# A minibinder against phosphopantetheine adenylyltransferase, one mutation at a time

Our target was bacterial phosphopantetheine adenylyltransferase, with this sequence: MKVAIYPGFFDPFTLGHFNIVERASLIFDRVIVSLAEDSPKKGLFTIDERFSMIQESLKGFSNVTVEMFSGLLVNYVKSKQSKVLIRGIRTVSDFEYEFQMALSNKAMARDIETLFMMTEGRYSFLSSTIIKEVARLGGNFDQMVPPIVSIKLKEKYDR

We started from this minibinder of 65 residues: SEEELRRLYAESVAILKRLFDIFRRAREVDPGDREEIERIAREEREEWRLHREVNKKIVDAIDAR

Computed backbone of the complex, before any changes:
Amino acid sequence: MKVAIYPGFFDPFTLGHFNIVERASLIFDRVIVSLAEDSPKKGLFTIDERFSMIQESLKGFSNVTVEMFSGLLVNYVKSKQSKVLIRGIRTVSDFEYEFQMALSNKAMARDIETLFMMTEGRYSFLSSTIIKEVARLGGNFDQMVPPIVSIKLKEKYDR
Amino acid sequence: SEEELRRLYAESVAILKRLFDIFRRAREVDPGDREEIERIAREEREEWRLHREVNKKIVDAIDAR
């Protein structure tokens, strides 16, 4: 059974993230979108809010689930009997750096491999940071995020 | 094998680099040039198809280990 882990902070989940999950769902038997419970990052949304928004966004996929985990990511990946960690990329320079690090780091001595996935061109500029800034400044973000995320962003800023 | 996996990753990198160039061309194309716009769209669809196939091979190679 081919299982992929797609970890991230997802504050919030974007159409870029959605696009990666969509394409991964065509390759793997199961895709698990994962949130770290013990992340030190302070976000716009709580982990429960992020979990709920992601779950609603992905409900149309029969082979995609959302989970929270604690502890080391590599231990979590092994506990799901997964051999694949997905990393999303947005720029050529970030990808080239990450790929060279994966090749030169004898991570091949470990059981877990990284699969790099890129969003479609229309989403290539999307990041949670950009979307939060657009929302803070009163801009239109409806075409940048799933519908439930748009609703939750409006609630955070339009009151 | 490890050599097979390295070769597949290299192929994936090449496809992604071509996709980044396609994205640049799409941003720069004359909006009135319908033929070039359509050509870019066809190239992008083909590269996404190739990338999905390479990723399936990568996943199969990982699973076989």
């Amino acid at each position: 059974m081919k299982v992929a882990i797609y970890p991230g902070f997802f504050d919030p989940f974007t159409l870029g993230h959605f696009n990666i999950v969509e394409r991964a769902s065509l390759i793997f038997d199961r895709v698990i979108v994962s949130l770290a419970e013990d992340s030190p990052k302070k976000g716009l949304f709580t982990i429960d809010e992020r979990f709920s928004m992601i779950q609603e966004s992905l409900k149309g996929f029969s082979n995609v689930t959302v989970e929270m985990f604690s502890g080391l990511l590599v231990n979590y990946v092994k506990s799901k009997q997964s051999k694949v960690l997905i990393r999303g990329i947005r720029t050529v320079s970030d990808f080239e750096y990450e790929f060279q690090m994966a090749l030169s780091n004898k991570a091949m001595a470990r059981d877990i491999e990284t699969l790099f996935m890129m969003t479609e061109g229309r989403y290539s500029f999307l990041s949670s940071t950009i979307i939060k800034e657009v929302a803070r400044l009163g801009g239109n973000f409806d075409q940048m995020v799933p519908p439930i995320v748009s609703i939750k962003l409006k609630e955070k800023y339009d009151r | 094998s490890e050599e097979e996996l390295r070769r597949l990753y290299a192929e994936s990198v090449a496809i992604l680099k071509r996709l980044f160039d396609i994205f640049r061309r799409a941003r720069e194309v004359d909006p009135g040039d319908r033929e070039e716009i359509e050509r870019i769209a066809r190239e992008e669809r083909e590269e996404w198809r190739l990338h999905r196939e390479v990723n399936k091979k990568i996943v199969d190679a990982i699973d076989a280990r």

Let's begin with the site, which the binder covered with two helices. Helix 1 laid V13, L16, L19, F20 and F23 across a largely hydrophobic surface that included the target's V92, F95 and M118. Helix 2 ran from W48, beside the target's R23 and E120, past its L26, I27 and L115, to its K2 and K83. Both ends of the binder met the target at E113.

All the structures and binding outcomes that follow were computed, and none was measured. We compared each mutant with the running best, which at first was the starting design.

## R6→D

When R6→D was introduced, the predicted complex with the target was about as tight as before. Position 6, in the binder's first helix, made no lasting contact as either arginine or aspartate, which may be why a charge reversal mattered so little. Elsewhere, the binder's Y9 gained a hydrogen bond to the target's E113, while some packing against the target's F95 and F99 dropped away. We kept R6.

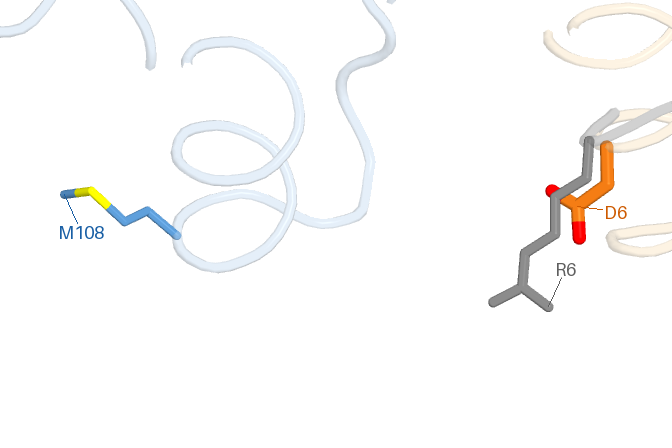
Here is R6→D near the target's M108, with the old side chain in gray, the new one in orange and the target in blue. In every panel, a dashed line is a polar contact in that particular model; a bond that most other predictions lack is treated as absent in the text.

## F23→V

Variant F23→V was predicted to bind about as well as the running best. The phenylalanine, on helix 1, had reached the target's M118, E120, G121 and S124, whereas the much shorter valine touched only M118. We can infer that the ring's extra reach added little here. F23 stayed.

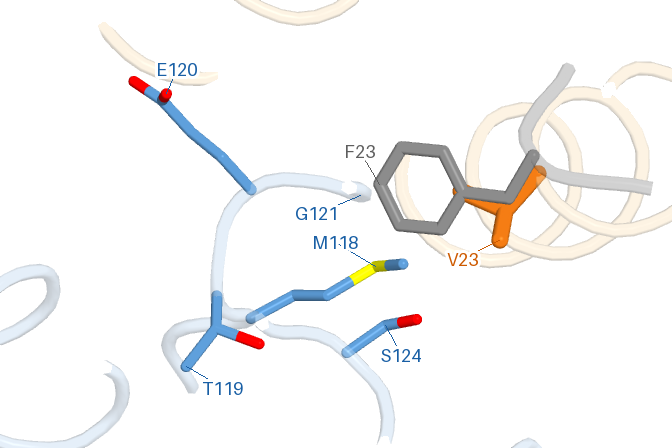
F23→V is shown with the target's M118, E120, G121 and S124.

## L16→W

In models of the complex, the L16→W mutant bound less favorably than the running best. Leucine, in the middle of helix 1, had rested against the target's F95 and M118. Tryptophan kept both and added F116, so notice that touching more of the target was not enough. Its large, rigid ring system may have been awkward to seat on this patch. The mutation was dropped.

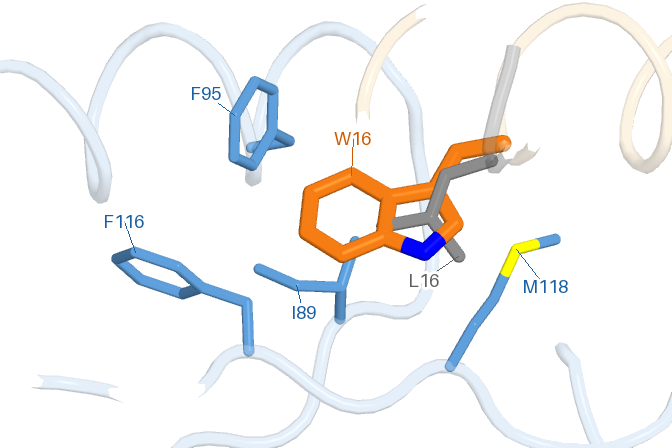
L16→W appears among the target's I89, F95, F116 and M118.

## V59→I

Against the running best, V59→I was predicted to leave us with a far poorer binder. The valine, on helix 2, had nestled against the target's K2, I27 and F28. With isoleucine, the binder could not be placed reliably on the target, so we have no new contacts to inspect. One possibility is that this spot had no room for even one more carbon. We retained V59.

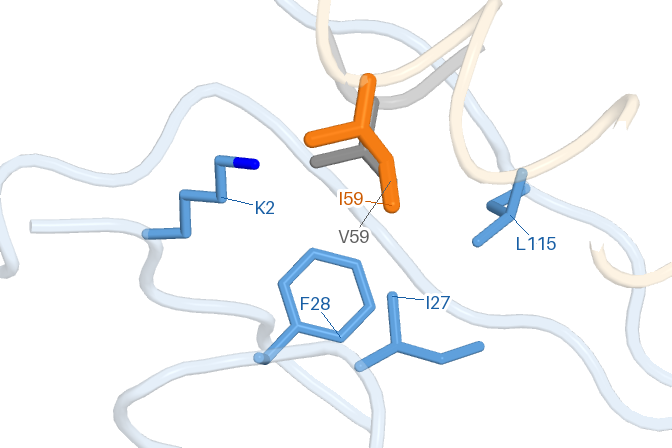
This view shows V59→I with the target's K2, I27, F28 and L115.

## L16→F

When introduced into this binder, L16→F had little effect on predicted binding. Like tryptophan, phenylalanine kept the target's F95 and M118 and added F116, but its smaller ring was perhaps easier to accommodate. Meanwhile, the binder's V13, R52 and K56 lost touch with the target's F99, L26 and I27, respectively, which may have offset any local benefit. The running best did not change.

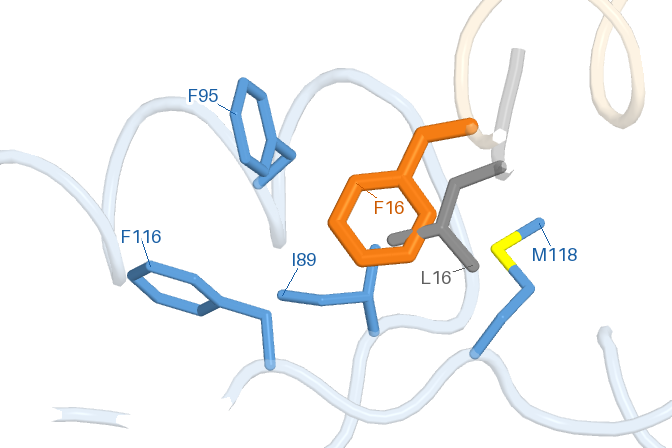
L16→F is drawn beside the target's I89, F95, F116 and M118.

## D63→A

With D63→A in place, the modelled complex was neither appreciably tighter nor weaker. The aspartate, near the end of helix 2, had leaned on the target's K2, and alanine did the same. In the starting design, the salt bridge to that lysine came from the binder's D60, so the charge at position 63 was probably dispensable. We did not adopt the mutation.

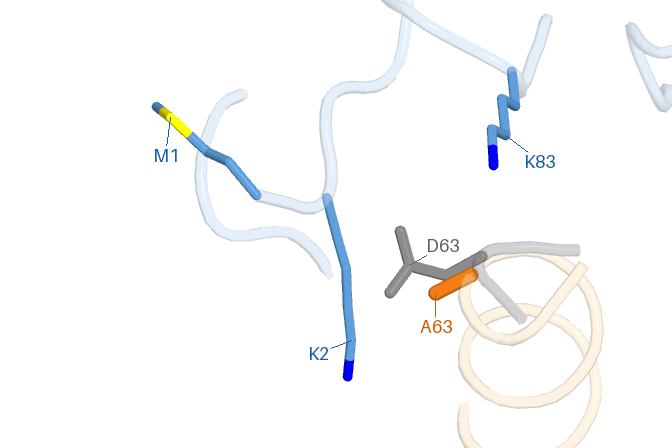
Here we see D63→A with the target's M1, K2 and K83.

## Y9→R

Variant Y9→R behaved, in the prediction, as a binder roughly equivalent to the running best. The tyrosine, on helix 1, had lain against the target's F99 and hydrogen-bonded to the backbone of T114. Arginine preserved the hydrogen bond and exchanged the aromatic packing for a salt bridge with the target's E113. That looks like an even trade, and Y9 remained.

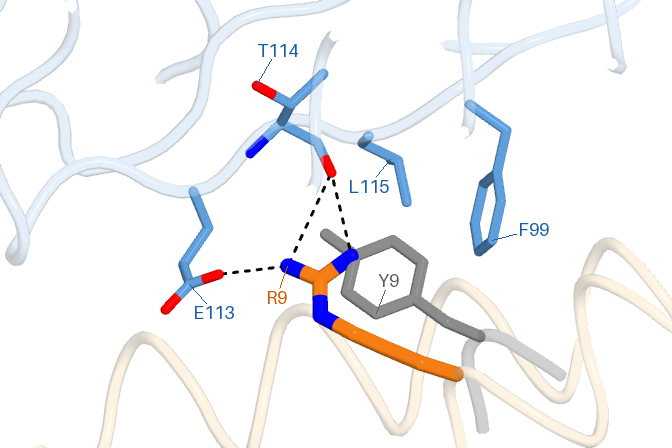
Y9→R is shown alongside the target's F99, E113, T114 and L115.

## R52→H

In the computed complex, the R52→H mutant bound more favorably than the running best. Arginine, on helix 2, had lain across the target's L26 and I27. Histidine touched only L26, while farther away the binder's Y9 gained packing against the target's T114.

Those contacts alone don't explain the gain, although a compact, mostly neutral ring might suit these hydrophobic residues better than a long, charged side chain. We carried H52 forward in the new running best.

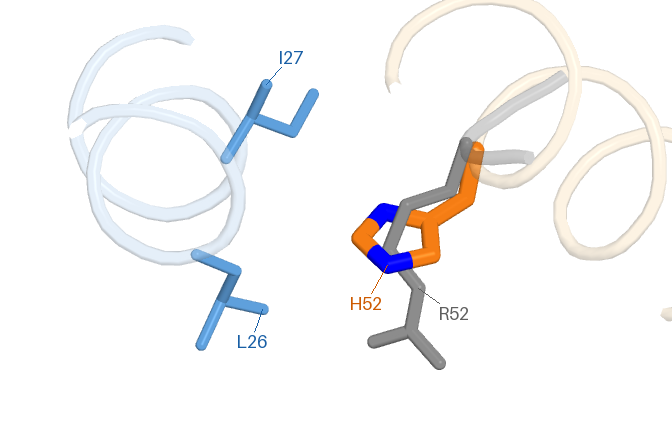
R52→H appears next to the target's L26 and I27.

## F23→L

Against this new running best, F23→L was predicted to leave binding essentially unchanged. Leucine held on to the target's M118 and G121 but gave up E120 and S124. Elsewhere, the binder's L16 picked up the target's I89, while V13, H52 and N55 let go of the target's F99, L26 and I27, respectively. As with valine, a smaller hydrophobic side chain that still reached M118 seemed sufficient. We stayed with F23.

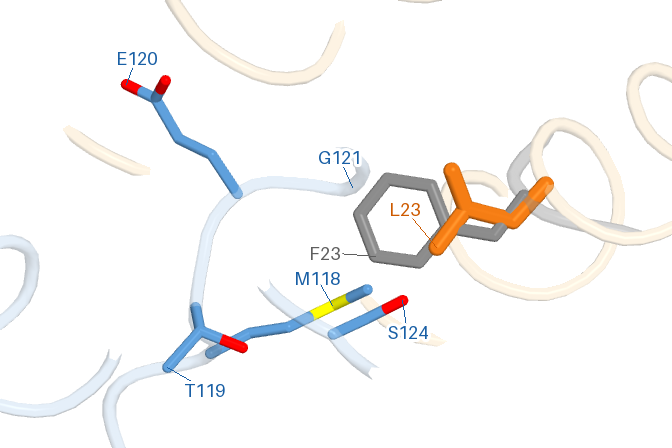
This view shows F23→L with the target's M118, E120, G121 and S124.

## N55→H

Introducing N55→H impaired predicted binding to the target. The asparagine, on helix 2, had sat against the target's I27 and L115. Histidine kept L115 but met M117 in place of I27. The bulkier ring may have fitted less comfortably between the binder's helix and the target's strand than the small amide did. N55 was retained.

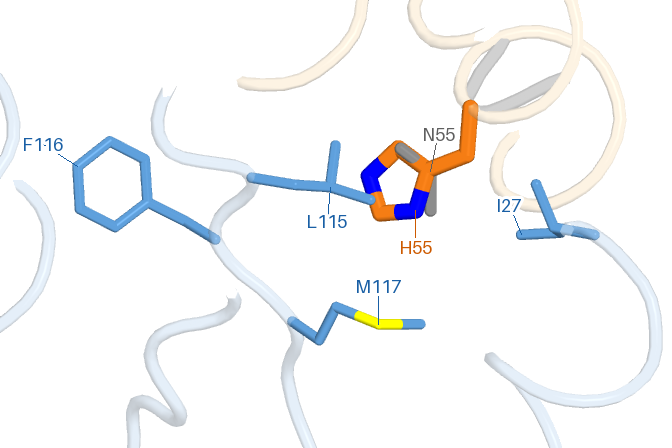
N55→H is drawn with the target's I27, L115, F116 and M117.

## L5→H

When L5→H was introduced, the predicted complex was far weaker. Leucine, early in helix 1, had packed against the target's E113. Histidine did so too and even added a hydrogen bond to it, but the binder's R65 lost its backbone hydrogen bond to the target's K83.

Perhaps a nonpolar side chain here helped to seat the neighboring ends of the binder, though these modest changes hardly account for so large a drop. We kept L5.

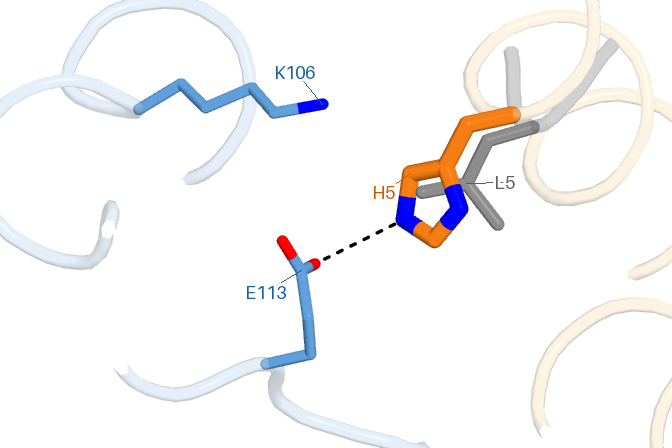
Here is L5→H with the target's K106 and E113.

## V29→A

Variant V29→A was computed to bind on a par with the running best. This position lay in the loop between the binder's helices, and neither valine nor alanine made consistent contact with the target. Trimming it presumably left the interface undisturbed, and we did not carry the mutation forward.

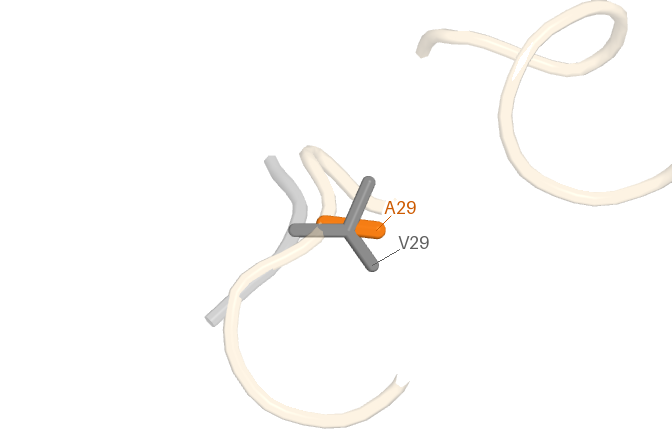
V29→A is shown with no target residue near enough to be drawn.

## L16→M

In models of the complex, the L16→M mutant bound more favorably than the running best. Methionine retained leucine's contacts with the target's F95 and M118 and added F116. The binder's H51 also gained a hydrogen bond to the backbone of the target's M118, while H52 and N55 moved off the target's L26 and I27, respectively.

Remember that tryptophan and phenylalanine reached the very same residues. The difference may therefore lie in fit, since a slender, flexible methionine can adapt to a surface in ways a ring cannot. M16 joined H52 in the running best.

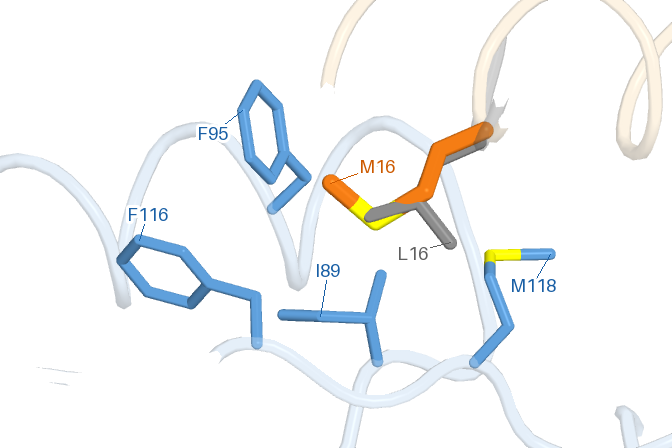
L16→M appears among the target's I89, F95, F116 and M118.

## K17→F

Against the running best, K17→F was predicted to give a better binder. This helix 1 lysine had formed a salt bridge with the target's E96 in the starting design, but by now it had no stable partner. Phenylalanine settled against the target's V92 and F95, plausibly extending the buried hydrophobic surface. The binder's Y9 also reached the target's F116, while the binder's E2 lost a salt bridge with the target's K106. We carried F17 forward.

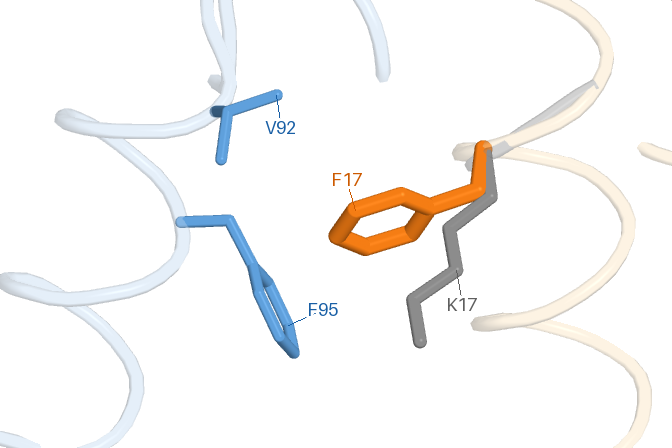
K17→F is drawn beside the target's V92 and F95.

## F17→I

When introduced into this binder, F17→I weakened predicted binding. Isoleucine lost the ring's contacts with the target's V92 and F95 and made no lasting ones of its own, although the binder's F20 picked up the target's R90. Being hydrophobic was apparently not enough, and this position may need the reach and flat face of a ring. F17 stayed.

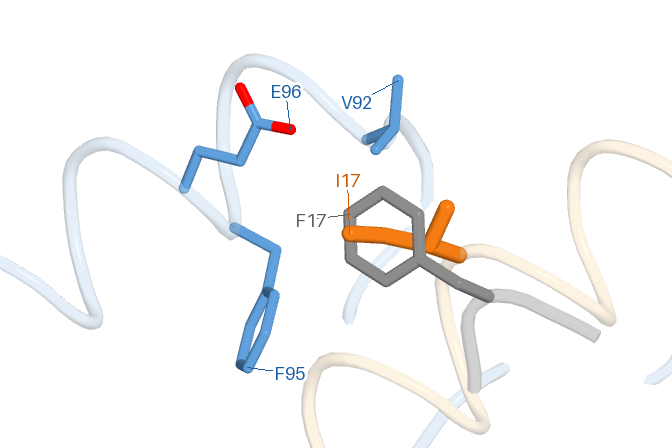
Here we see F17→I with the target's V92, F95 and E96.

## W48→M

With W48→M, the modelled complex was tighter. Tryptophan, on helix 2, had spread over the target's R23, M118, T119 and E120, while methionine touched just M118 and E120.

Several other contacts shifted. The binder's E44 gained a hydrogen bond to the backbone of the target's G121, F23 regained the target's S124, and V59 reached the target's L115. The binder's H51 lost both its packing and its hydrogen bond with M118. The slimmer side chain may have let the helices settle more favorably, and M48 entered the running best.

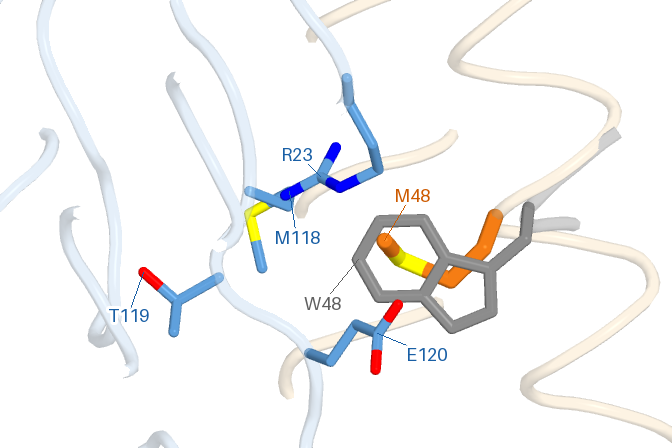
W48→M is shown with the target's R23, M118, T119 and E120.

## D63→A, revisited

Variant D63→A, now in a different background, was predicted to bind much like the running best. Alanine again preserved the aspartate's contact with the target's K2, supporting the idea that this contact did not depend on charge. We left D63 in place.

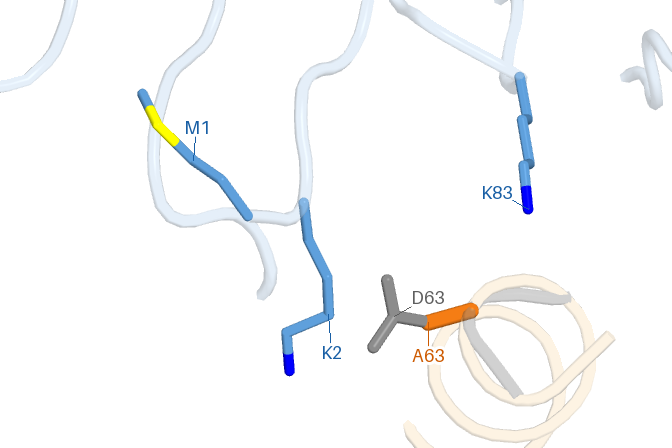
D63→A appears beside the target's M1, K2 and K83.

## Y9→F

In the computed complex, the Y9→F mutant bound about as favorably as the running best. Removing the hydroxyl removed the hydrogen bond to the backbone of the target's T114, and the ring traded its contacts with T114 and F116 for packing against E113. Either that hydrogen bond contributed little, or the new packing made up for it. We kept Y9.

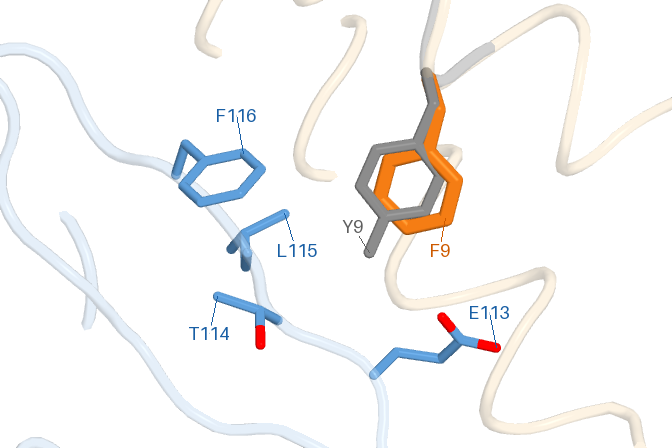
This view shows Y9→F with the target's E113, T114, L115 and F116.

## L16→M, K17→F, W48→M and R52→H together

The best design overall carried these four mutations. It was predicted to bind far better than the starting design, and its interface was modelled with confidence.

Here is its sequence: SEEELRRLYAESVAIMFRLFDIFRRAREVDPGDREEIERIAREEREEMRLHHEVNKKIVDAIDAR

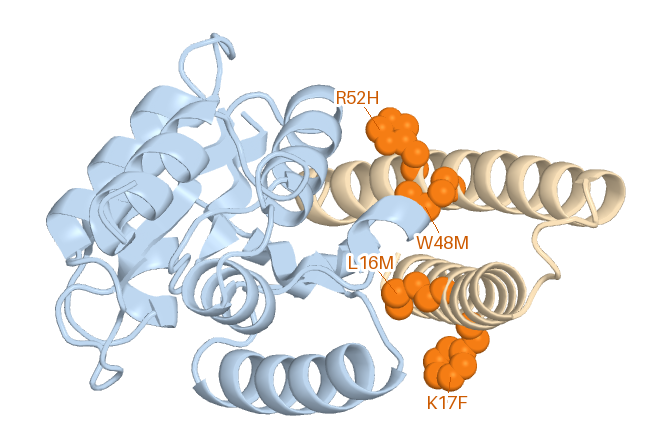
The whole final complex is shown with the target in pale blue, the binder in pale orange and the side chains that differ from the start as orange spheres.

So what does this target want from a binder? On helix 1, the predictions favored a hydrophobic face built from V13, M16, F17, L19, F20 and F23, covering the target's I89, V92, F95, F116 and M118. They preferred flexible methionine at position 16 and an aromatic ring at 17, while position 23 tolerated smaller hydrophobic side chains.

On helix 2, they favored methionine over tryptophan at 48, beside the target's M118 and E120. Around the target's I27 and L115, they favored compact side chains: histidine at 52, asparagine at 55 and valine at 59. Binder positions 6, 9, 29 and 63 tolerated the mutations tried.

Finally, the predictions argued against tryptophan at 16, isoleucine at 17 and histidine at 55, and most strongly against replacing the binder's L5 with histidine or enlarging its V59 to isoleucine.